# Shaping a nanobody against a cyclic-phosphate processing Receiver domain

The starting design is a 118-residue nanobody that sits against helices and a neighbouring loop of its target, a cyclic-phosphate processing Receiver domain-containing protein. The target sequence may represent one domain of that protein.

Target: MIMGYQLFLDDIRYPSKYYSTEMVLCRSYDEAVKYVEEHGIPEFISFDHDLGDTSDNEKTGYSFAKFLIDYMIDNGISTEFKYNIHSSNPVGADNIDSYLKAGFKYLRENM

Starting nanobody: QVQLVESGGGLVQAGGSLRLSCAASRSGVSLLFVGWYRQAPGKQRELVADILLDGRTEYADSVKGRFTIARDNAKNTAYLQMNSLKPEDTAVYYCNAVLVSGELTMLWGQGTQVTVSS

Here is the predicted structure of the unmutated complex.
Amino acid sequence: MIMGYQLFLDDIRYPSKYYSTEMVLCRSYDEAVKYVEEHGIPEFISFDHDLGDTSDNEKTGYSFAKFLIDYMIDNGISTEFKYNIHSSNPVGADNIDSYLKAGFKYLRENM
Amino acid sequence: QVQLVESGGGLVQAGGSLRLSCAASRSGVSLLFVGWYRQAPGKQRELVADILLDGRTEYADSVKGRFTIARDNAKNTAYLQMNSLKPEDTAVYYCNAVLVSGELTMLWGQGTQVTVSS
């Protein structure tokens, strides 16, 4: 039986600012990717966009949204997760939302 | 119905260059996000590069500095310029795009073979 969990992706803030339930806190793209690879797709994800990555190849909440859709396609997972975007970056939030909506539609139509 | 059409693949010697193109099959669509993926036989598909509408890009570590993704919004086309090609770049390359043609839609191209000989 697969047990669900809730994931909060943010480099600085805490889930308790936004939610009353316990959540898995990931502070970076790499941490979140590792957690999903070990535990599967969460039931709920709260995304930040800006994750404080100063590298030449910056990873963001959008990068993680893309990883999730790719992971679901590659593993034949059609069960959609629920999500919220708690980012103060409106362009980043729109990009995450658009990508996830398009990805979920693709999964419904092709899986 | 809209399709993504890939071109530019082929056989090239190590050290050579190729440019892949990915175009929407009809006018009246807007590409929002474009990604190039590749898959070698027996391996998982991997993201190679992507580009957002605002021009922001992301690359796999294995291609950074050698490959460049670009877009021409007037032509609804994205390009992957592949320089300094290595035998390990041999794969089928797929275009993936999120576009608007009425609704948000995600599409995959048919794939184009890239073969890099030593």

Residues are numbered sequentially along each chain, not by an antibody scheme. The binder's CDR3 lies along the target's helical stretch from S98 to Y106, while CDR1 reaches target Y62 and its neighbours. CDR2 meets target Y62, K66 and the loop around N57, and the framework adds polar contacts with target D70 and D74.

All structures and binding effects here come from computation, not measurement. Each variant is made from, and compared with, the best binder so far, called the incumbent.

## CDR3 and the helical face

Variant 1. Binder M106 rests against target Y99, A102, G103 and Y106. What does M106→R do?

Prediction: The mutation is expected to hurt binding badly. No reliable pose emerges, so the new contacts are unknown. A charged group probably suits this largely nonpolar patch much less well than methionine does.

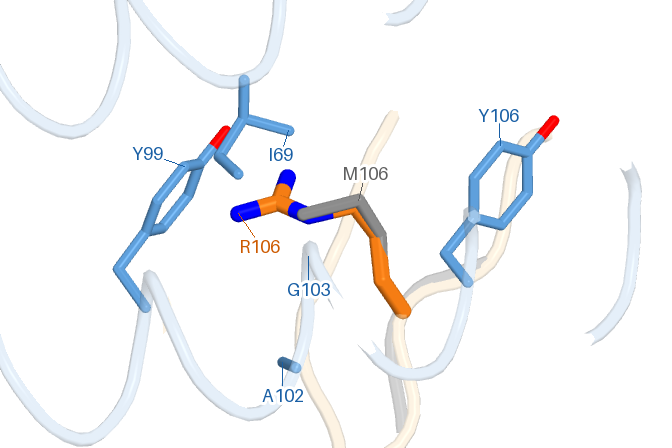
M106→R laid onto the earlier pose, with the old side chain gray, the new one orange, and target I69, Y99, A102, G103 and Y106 blue. Only one of the repeated predictions is pictured each time, with dashes for its possible hydrogen bonds; the text counts only contacts that most of the models share.

Variant 2. Binder F33 touches target Y62, N95, S98 and Y99, and binder D50 forms a salt bridge with target K66. Binder L52 meets target Y62, while the backbone of binder Y59 hydrogen-bonds to target N57. What follows from F33→Y/D50→Y/L52→F/Y59→E?

Prediction: The modelled interaction gets much weaker, and the nanobody sits differently. Its Y33 now meets target S98, K101 and A102, its Y50 target K101, and its F52 target K101 and K105. Its E59 has no lasting partner. Added bulk and the lost salt bridge may displace it, but no single mutation can be blamed.

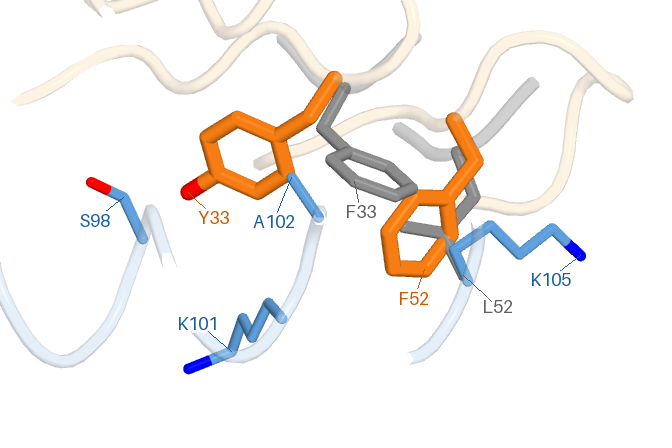
F33→Y and L52→F, with the old binder laid onto the new pose beside target S98, K101, A102 and K105.

Variant 3. Binder V98 lies against target Y99 and A102. How does V98→D fare?

Prediction: It is predicted to impair binding severely, and the binder cannot be placed with confidence. Burying a carboxylate against a ring and a methyl group likely costs hydration with little in return.

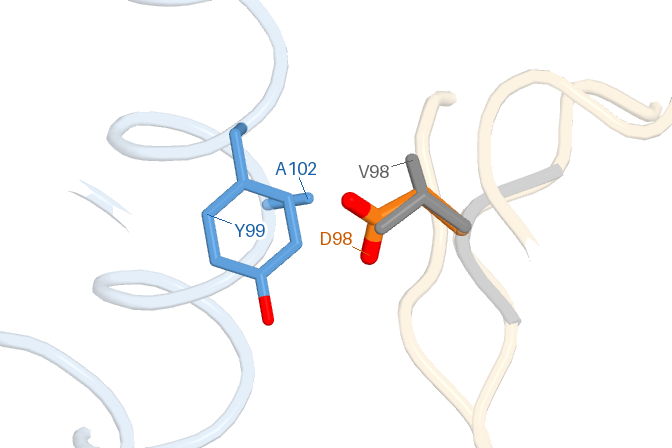
V98→D laid onto the earlier pose, with target Y99 and A102.

Variant 4. What happens with M106→S, which replaces the methionine contacting target Y99, A102, G103 and Y106?

Prediction: The modelled interaction becomes far weaker, with no dependable pose. Serine is short and arginine long, but both are polar, which suggests that the patch needs methionine's nonpolar bulk.

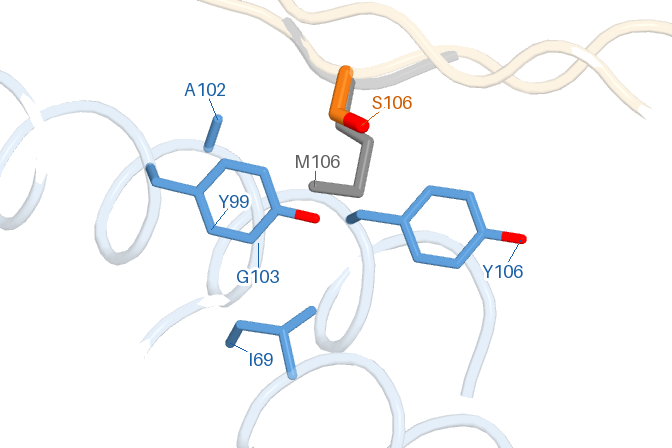
M106→S laid onto the earlier pose, with target I69, Y99, A102, G103 and Y106.

Variant 5. Binder L104 leans on target S98. What is the effect of L104→A?

Prediction: This is expected to hurt binding. Alanine only grazes target A102 and K105, so a lone methyl group probably covers too little of the helix.

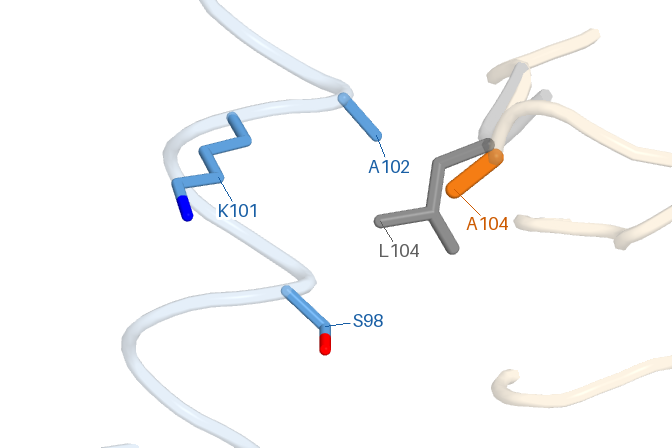
L104→A beside target S98, K101 and A102.

Variant 6. V98→T puts a hydroxyl in place of one methyl on the valine touching target Y99 and A102. How does binding respond?

Prediction: The modelled interaction gets weaker. Threonine makes only faint contact with the same pair. Since its shape resembles valine's, polarity is the likely cost.

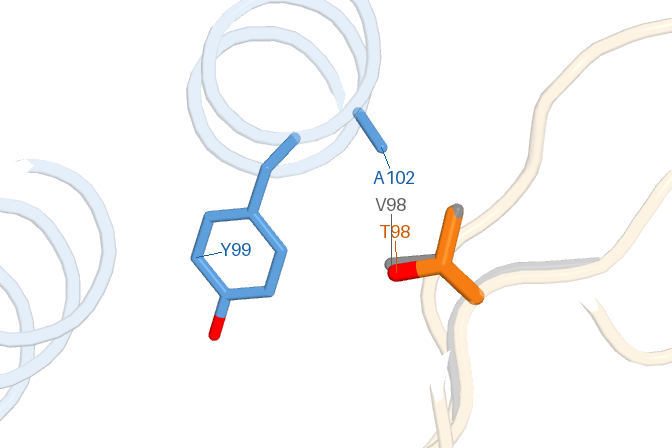
V98→T beside target Y99 and A102.

## Around target N95 and Y99

Variant 7. Binder L53, in CDR2, has no persistent contact with the target. What does L53→N do?

Prediction: It is predicted to improve binding, and this variant becomes the incumbent. The asparagine brushes target N95. An amide may suit that polar neighbour better than leucine does, though so light a contact explains little.

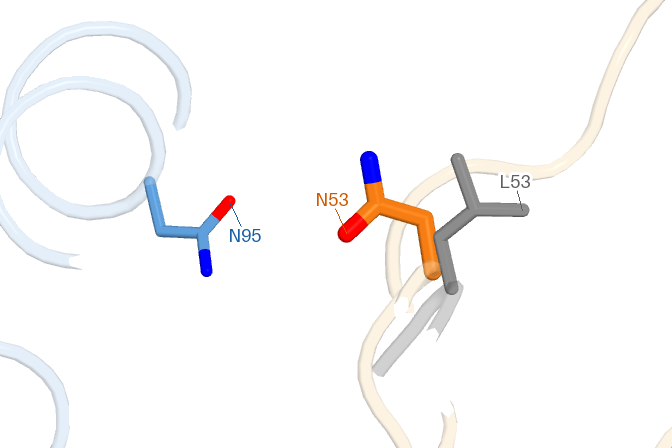
L53→N beside target N95.

Variant 8. Binder V98 still sits against target Y99 and A102. What about V98→L?

Prediction: Leucine is expected to hurt binding greatly. It touches the same residues, and binder D61 gains a hydrogen bond to target N57, so the contacts do not explain the loss. The site may need valine's compact shape as well as its nonpolar character.

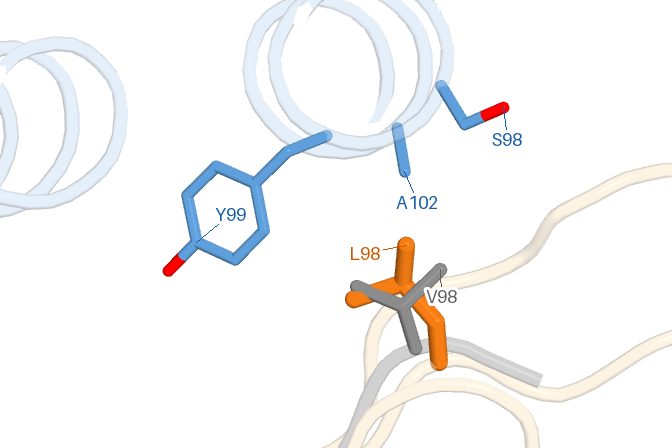
V98→L beside target S98, Y99 and A102.

## CDR2, the target loop and the flanking contacts

Variant 9. Binder Y59 makes a backbone hydrogen bond to target N57. How does Y59→W fare?

Prediction: The modelled interaction gets stronger, and the mutation joins L53→N in the incumbent. Tryptophan keeps the backbone bond and lies against target D56 and N57, while binder K64 loses contact with both. The broader ring plausibly covers this loop better.

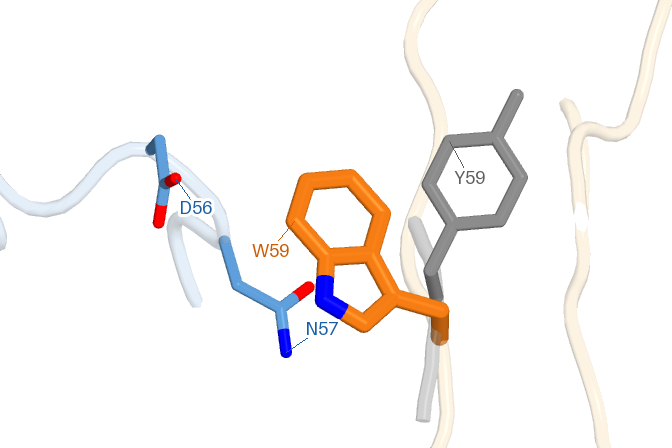
Y59→W beside target D56 and N57.

Variant 10. Binder D50 pairs with target K66, binder L52 and L104 touch target Y62 and S98 respectively, and binder T105 hydrogen-bonds to target K105. What comes of D50→E/L52→F/L104→N/T105→N?

Prediction: Together they are predicted to impair binding heavily, leaving no trustworthy pose. Altered salt-bridge geometry or lost nonpolar surface could contribute, but the effects cannot be separated.

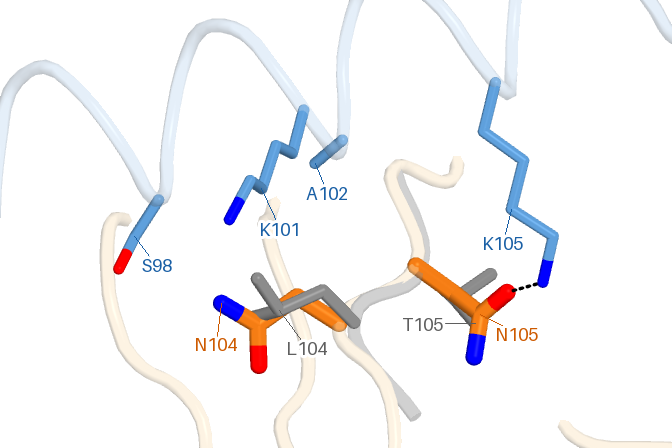
L104→N and T105→N beside target S98, K101, A102 and K105.

Variant 11. Binder W59 covers target D56 and N57 and bonds to the latter through its backbone. What does W59→Q do?

Prediction: Glutamine is expected to hurt binding. The backbone bond survives but the packing disappears, supporting the idea that tryptophan's advantage lies in its ring.

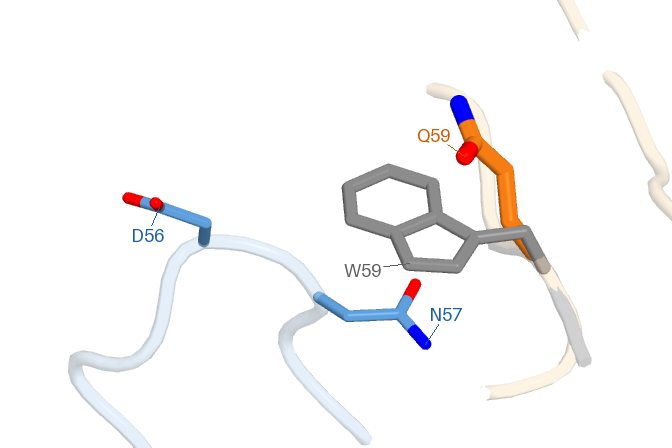
W59→Q beside target D56 and N57.

Variant 12. Binder L52 rests on target Y62. What is the effect of L52→F alone?

Prediction: The modelled interaction weakens, although phenylalanine reaches target N95 as well as Y62. The ring may be too bulky or rigid to settle comfortably here.

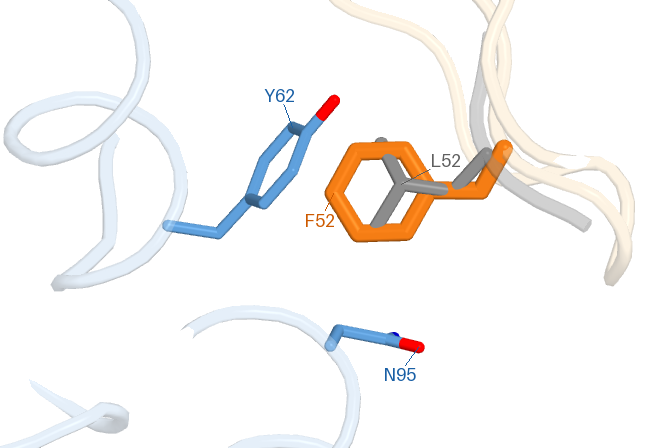
L52→F beside target Y62 and N95.

Variant 13. In the incumbent, binder E58 hydrogen-bonds to target S63 and binder L104 touches target S98. Binder S30 and S101 have no stable partners on the target. What follows from S30→Y/E58→N/S101→D/L104→V?

Prediction: The set is predicted to improve binding, and all of it passes into the incumbent. Binder N58 hydrogen-bonds to target N57 and the backbone of target E58, while binder V104 settles on target A102. Binder Y30 and D101 make no lasting target contact. The new bonds and packing are plausible causes, though neither is isolated here.

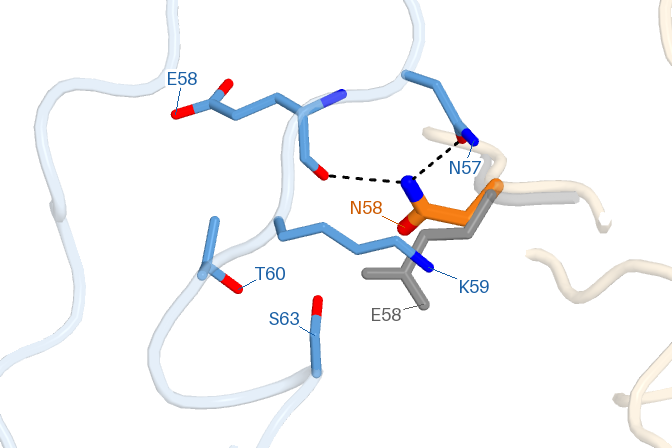
Binder E58→N beside target N57, E58, K59, T60 and S63.

## Around target Y62

Variant 14. Binder F33 sits among target Y62, N95, S98 and Y99. How does F33→L fare?

Prediction: The modelled interaction gets weaker. Leucine loses target S98 while keeping the other neighbours, and binder N53 gains a hydrogen bond to target N95. An aromatic ring probably fills the space by the tyrosines better.

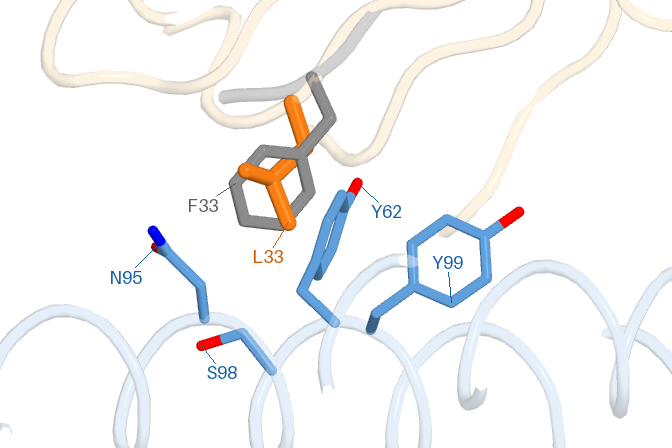
F33→L beside target Y62, N95, S98 and Y99.

Variant 15. L52→V shortens the side chain touching target Y62. What happens?

Prediction: Binding is expected to stay about the same, and the incumbent keeps leucine. Valine still reaches target Y62, so this position seems to accept a smaller aliphatic group more readily than a larger aromatic one.

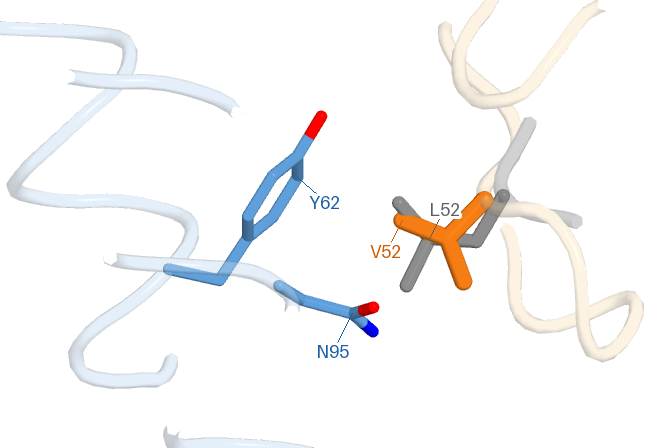
L52→V beside target Y62 and N95.

## The CDR2 and CDR3 edges

Variant 16. Binder D50 pairs with target K66, and binder R56 skims target H49, V91 and N95. Binder N58 bonds to target N57 and E58, while binder V104 touches target A102. What does D50→R/R56→T/N58→Y/V104→H do?

Prediction: It is predicted to impair binding sharply, and no credible pose is found. Arginine may repel target K66, and tyrosine lacks the amide that bonds to the loop, but each mutation's share is unknown.

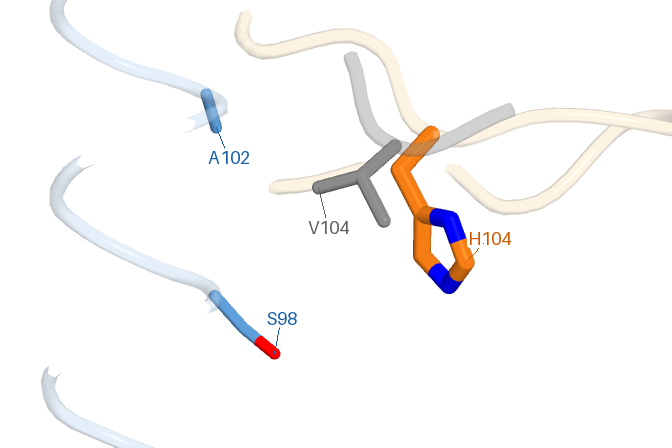
V104→H laid onto the earlier pose, with target S98 and A102.

Variant 17. Binder R56, N58 and V104 have the contacts just described, and binder E103 forms a salt bridge with target K105. What comes of R56→P/N58→Y/E103→P/V104→S?

Prediction: The modelled interaction gets far weaker. Neither proline holds a target contact, binder Y58 rests on target N57 without the former hydrogen bonds, and binder S104 scarcely reaches target A102 and K105. Binder Y37 gains a hydrogen bond to target K66, but binder F33 leaves target Y62 and binder W59 loses its loop packing. These scattered losses suggest a broad disturbance, perhaps partly from proline's backbone constraints.

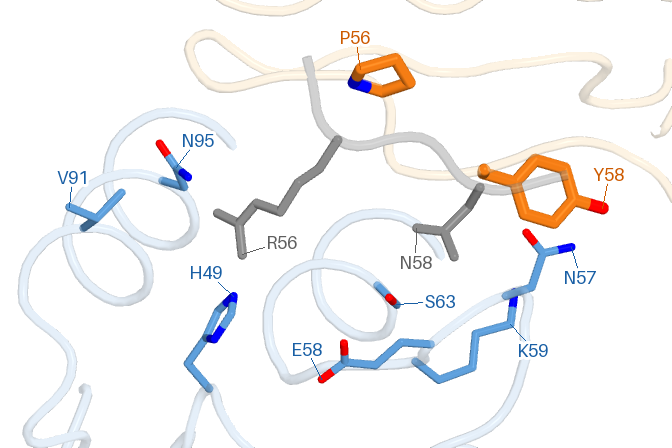
N58→Y and R56→P beside target H49, N57, E58, K59, S63, V91 and N95.

Variant 18. Binder N58 hydrogen-bonds to target N57 and the backbone of target E58. What is the effect of N58→V?

Prediction: Valine is expected to hurt binding. It touches target K59, but its side chain cannot hydrogen-bond, and the salt bridge from binder D50 to target K66 also disappears. The amide may therefore help hold CDR2 in place.

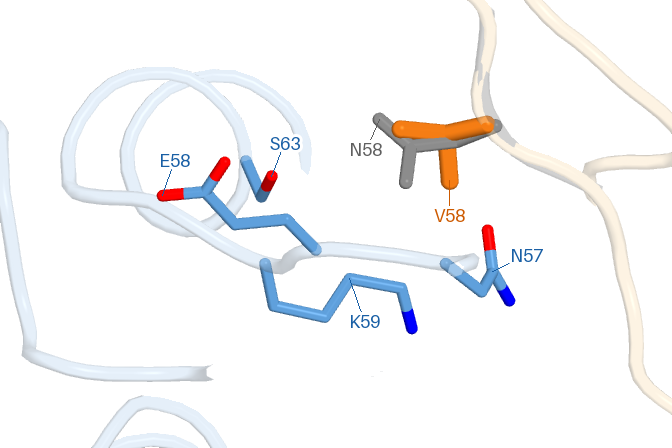
N58→V beside target N57, E58, K59 and S63.

Variant 19. Binder T57 makes only glancing contact with target N57. What does T57→N do?

Prediction: The modelled interaction is essentially unchanged, and the incumbent keeps threonine. The new side chain is just as marginal against target N57, which probably explains why the swap matters little.

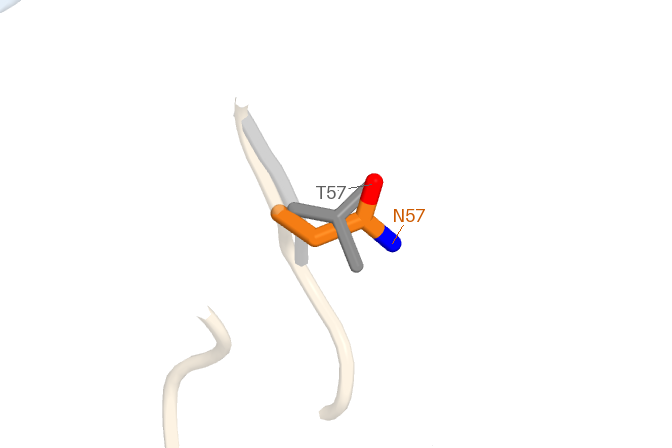
Binder T57→N, with no target residue near enough to be drawn.

## The interface as a whole

The best design is variant 13, which carries S30→Y/L53→N/E58→N/Y59→W/S101→D/L104→V. It is predicted to bind far better than the starting design, and its interface is modelled with confidence.

Final nanobody: QVQLVESGGGLVQAGGSLRLSCAASRSGVYLLFVGWYRQAPGKQRELVADILNDGRTNWADSVKGRFTIARDNAKNTAYLQMNSLKPEDTAVYYCNAVLVDGEVTMLWGQGTQVTVSS

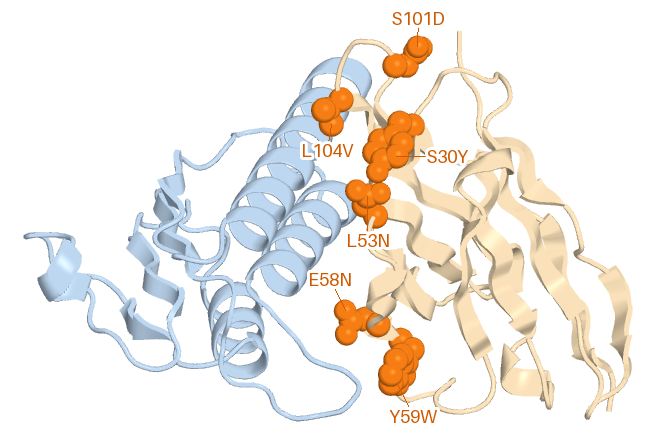
The final complex, with the target pale blue, the binder pale orange and the side chains that differ from the start as orange spheres.

On the target's helical face, the predictions favor closely fitted nonpolar side chains: binder M106 over target Y99, A102, G103 and Y106, a compact valine at binder position 98, and aromatic binder F33 by target Y62 and Y99. Leucine or valine serves at binder position 52, and the best design has valine at 104.

Toward the target loop, they favor a broad tryptophan ring at binder position 59 and a hydrogen-bonding asparagine at 58, with another asparagine at 53 near target N95. The best design also retains salt bridges from binder R45, D50 and E103 to target D74, K66 and K105 respectively, though none is tested alone.

In the binder, the predictions argue against polar or charged residues at 98 and 106, extra bulk at 98 or 52, leucine at 33, valine at 58, glutamine at 59 and alanine at 104. They also favor caution in replacing many established contacts at once.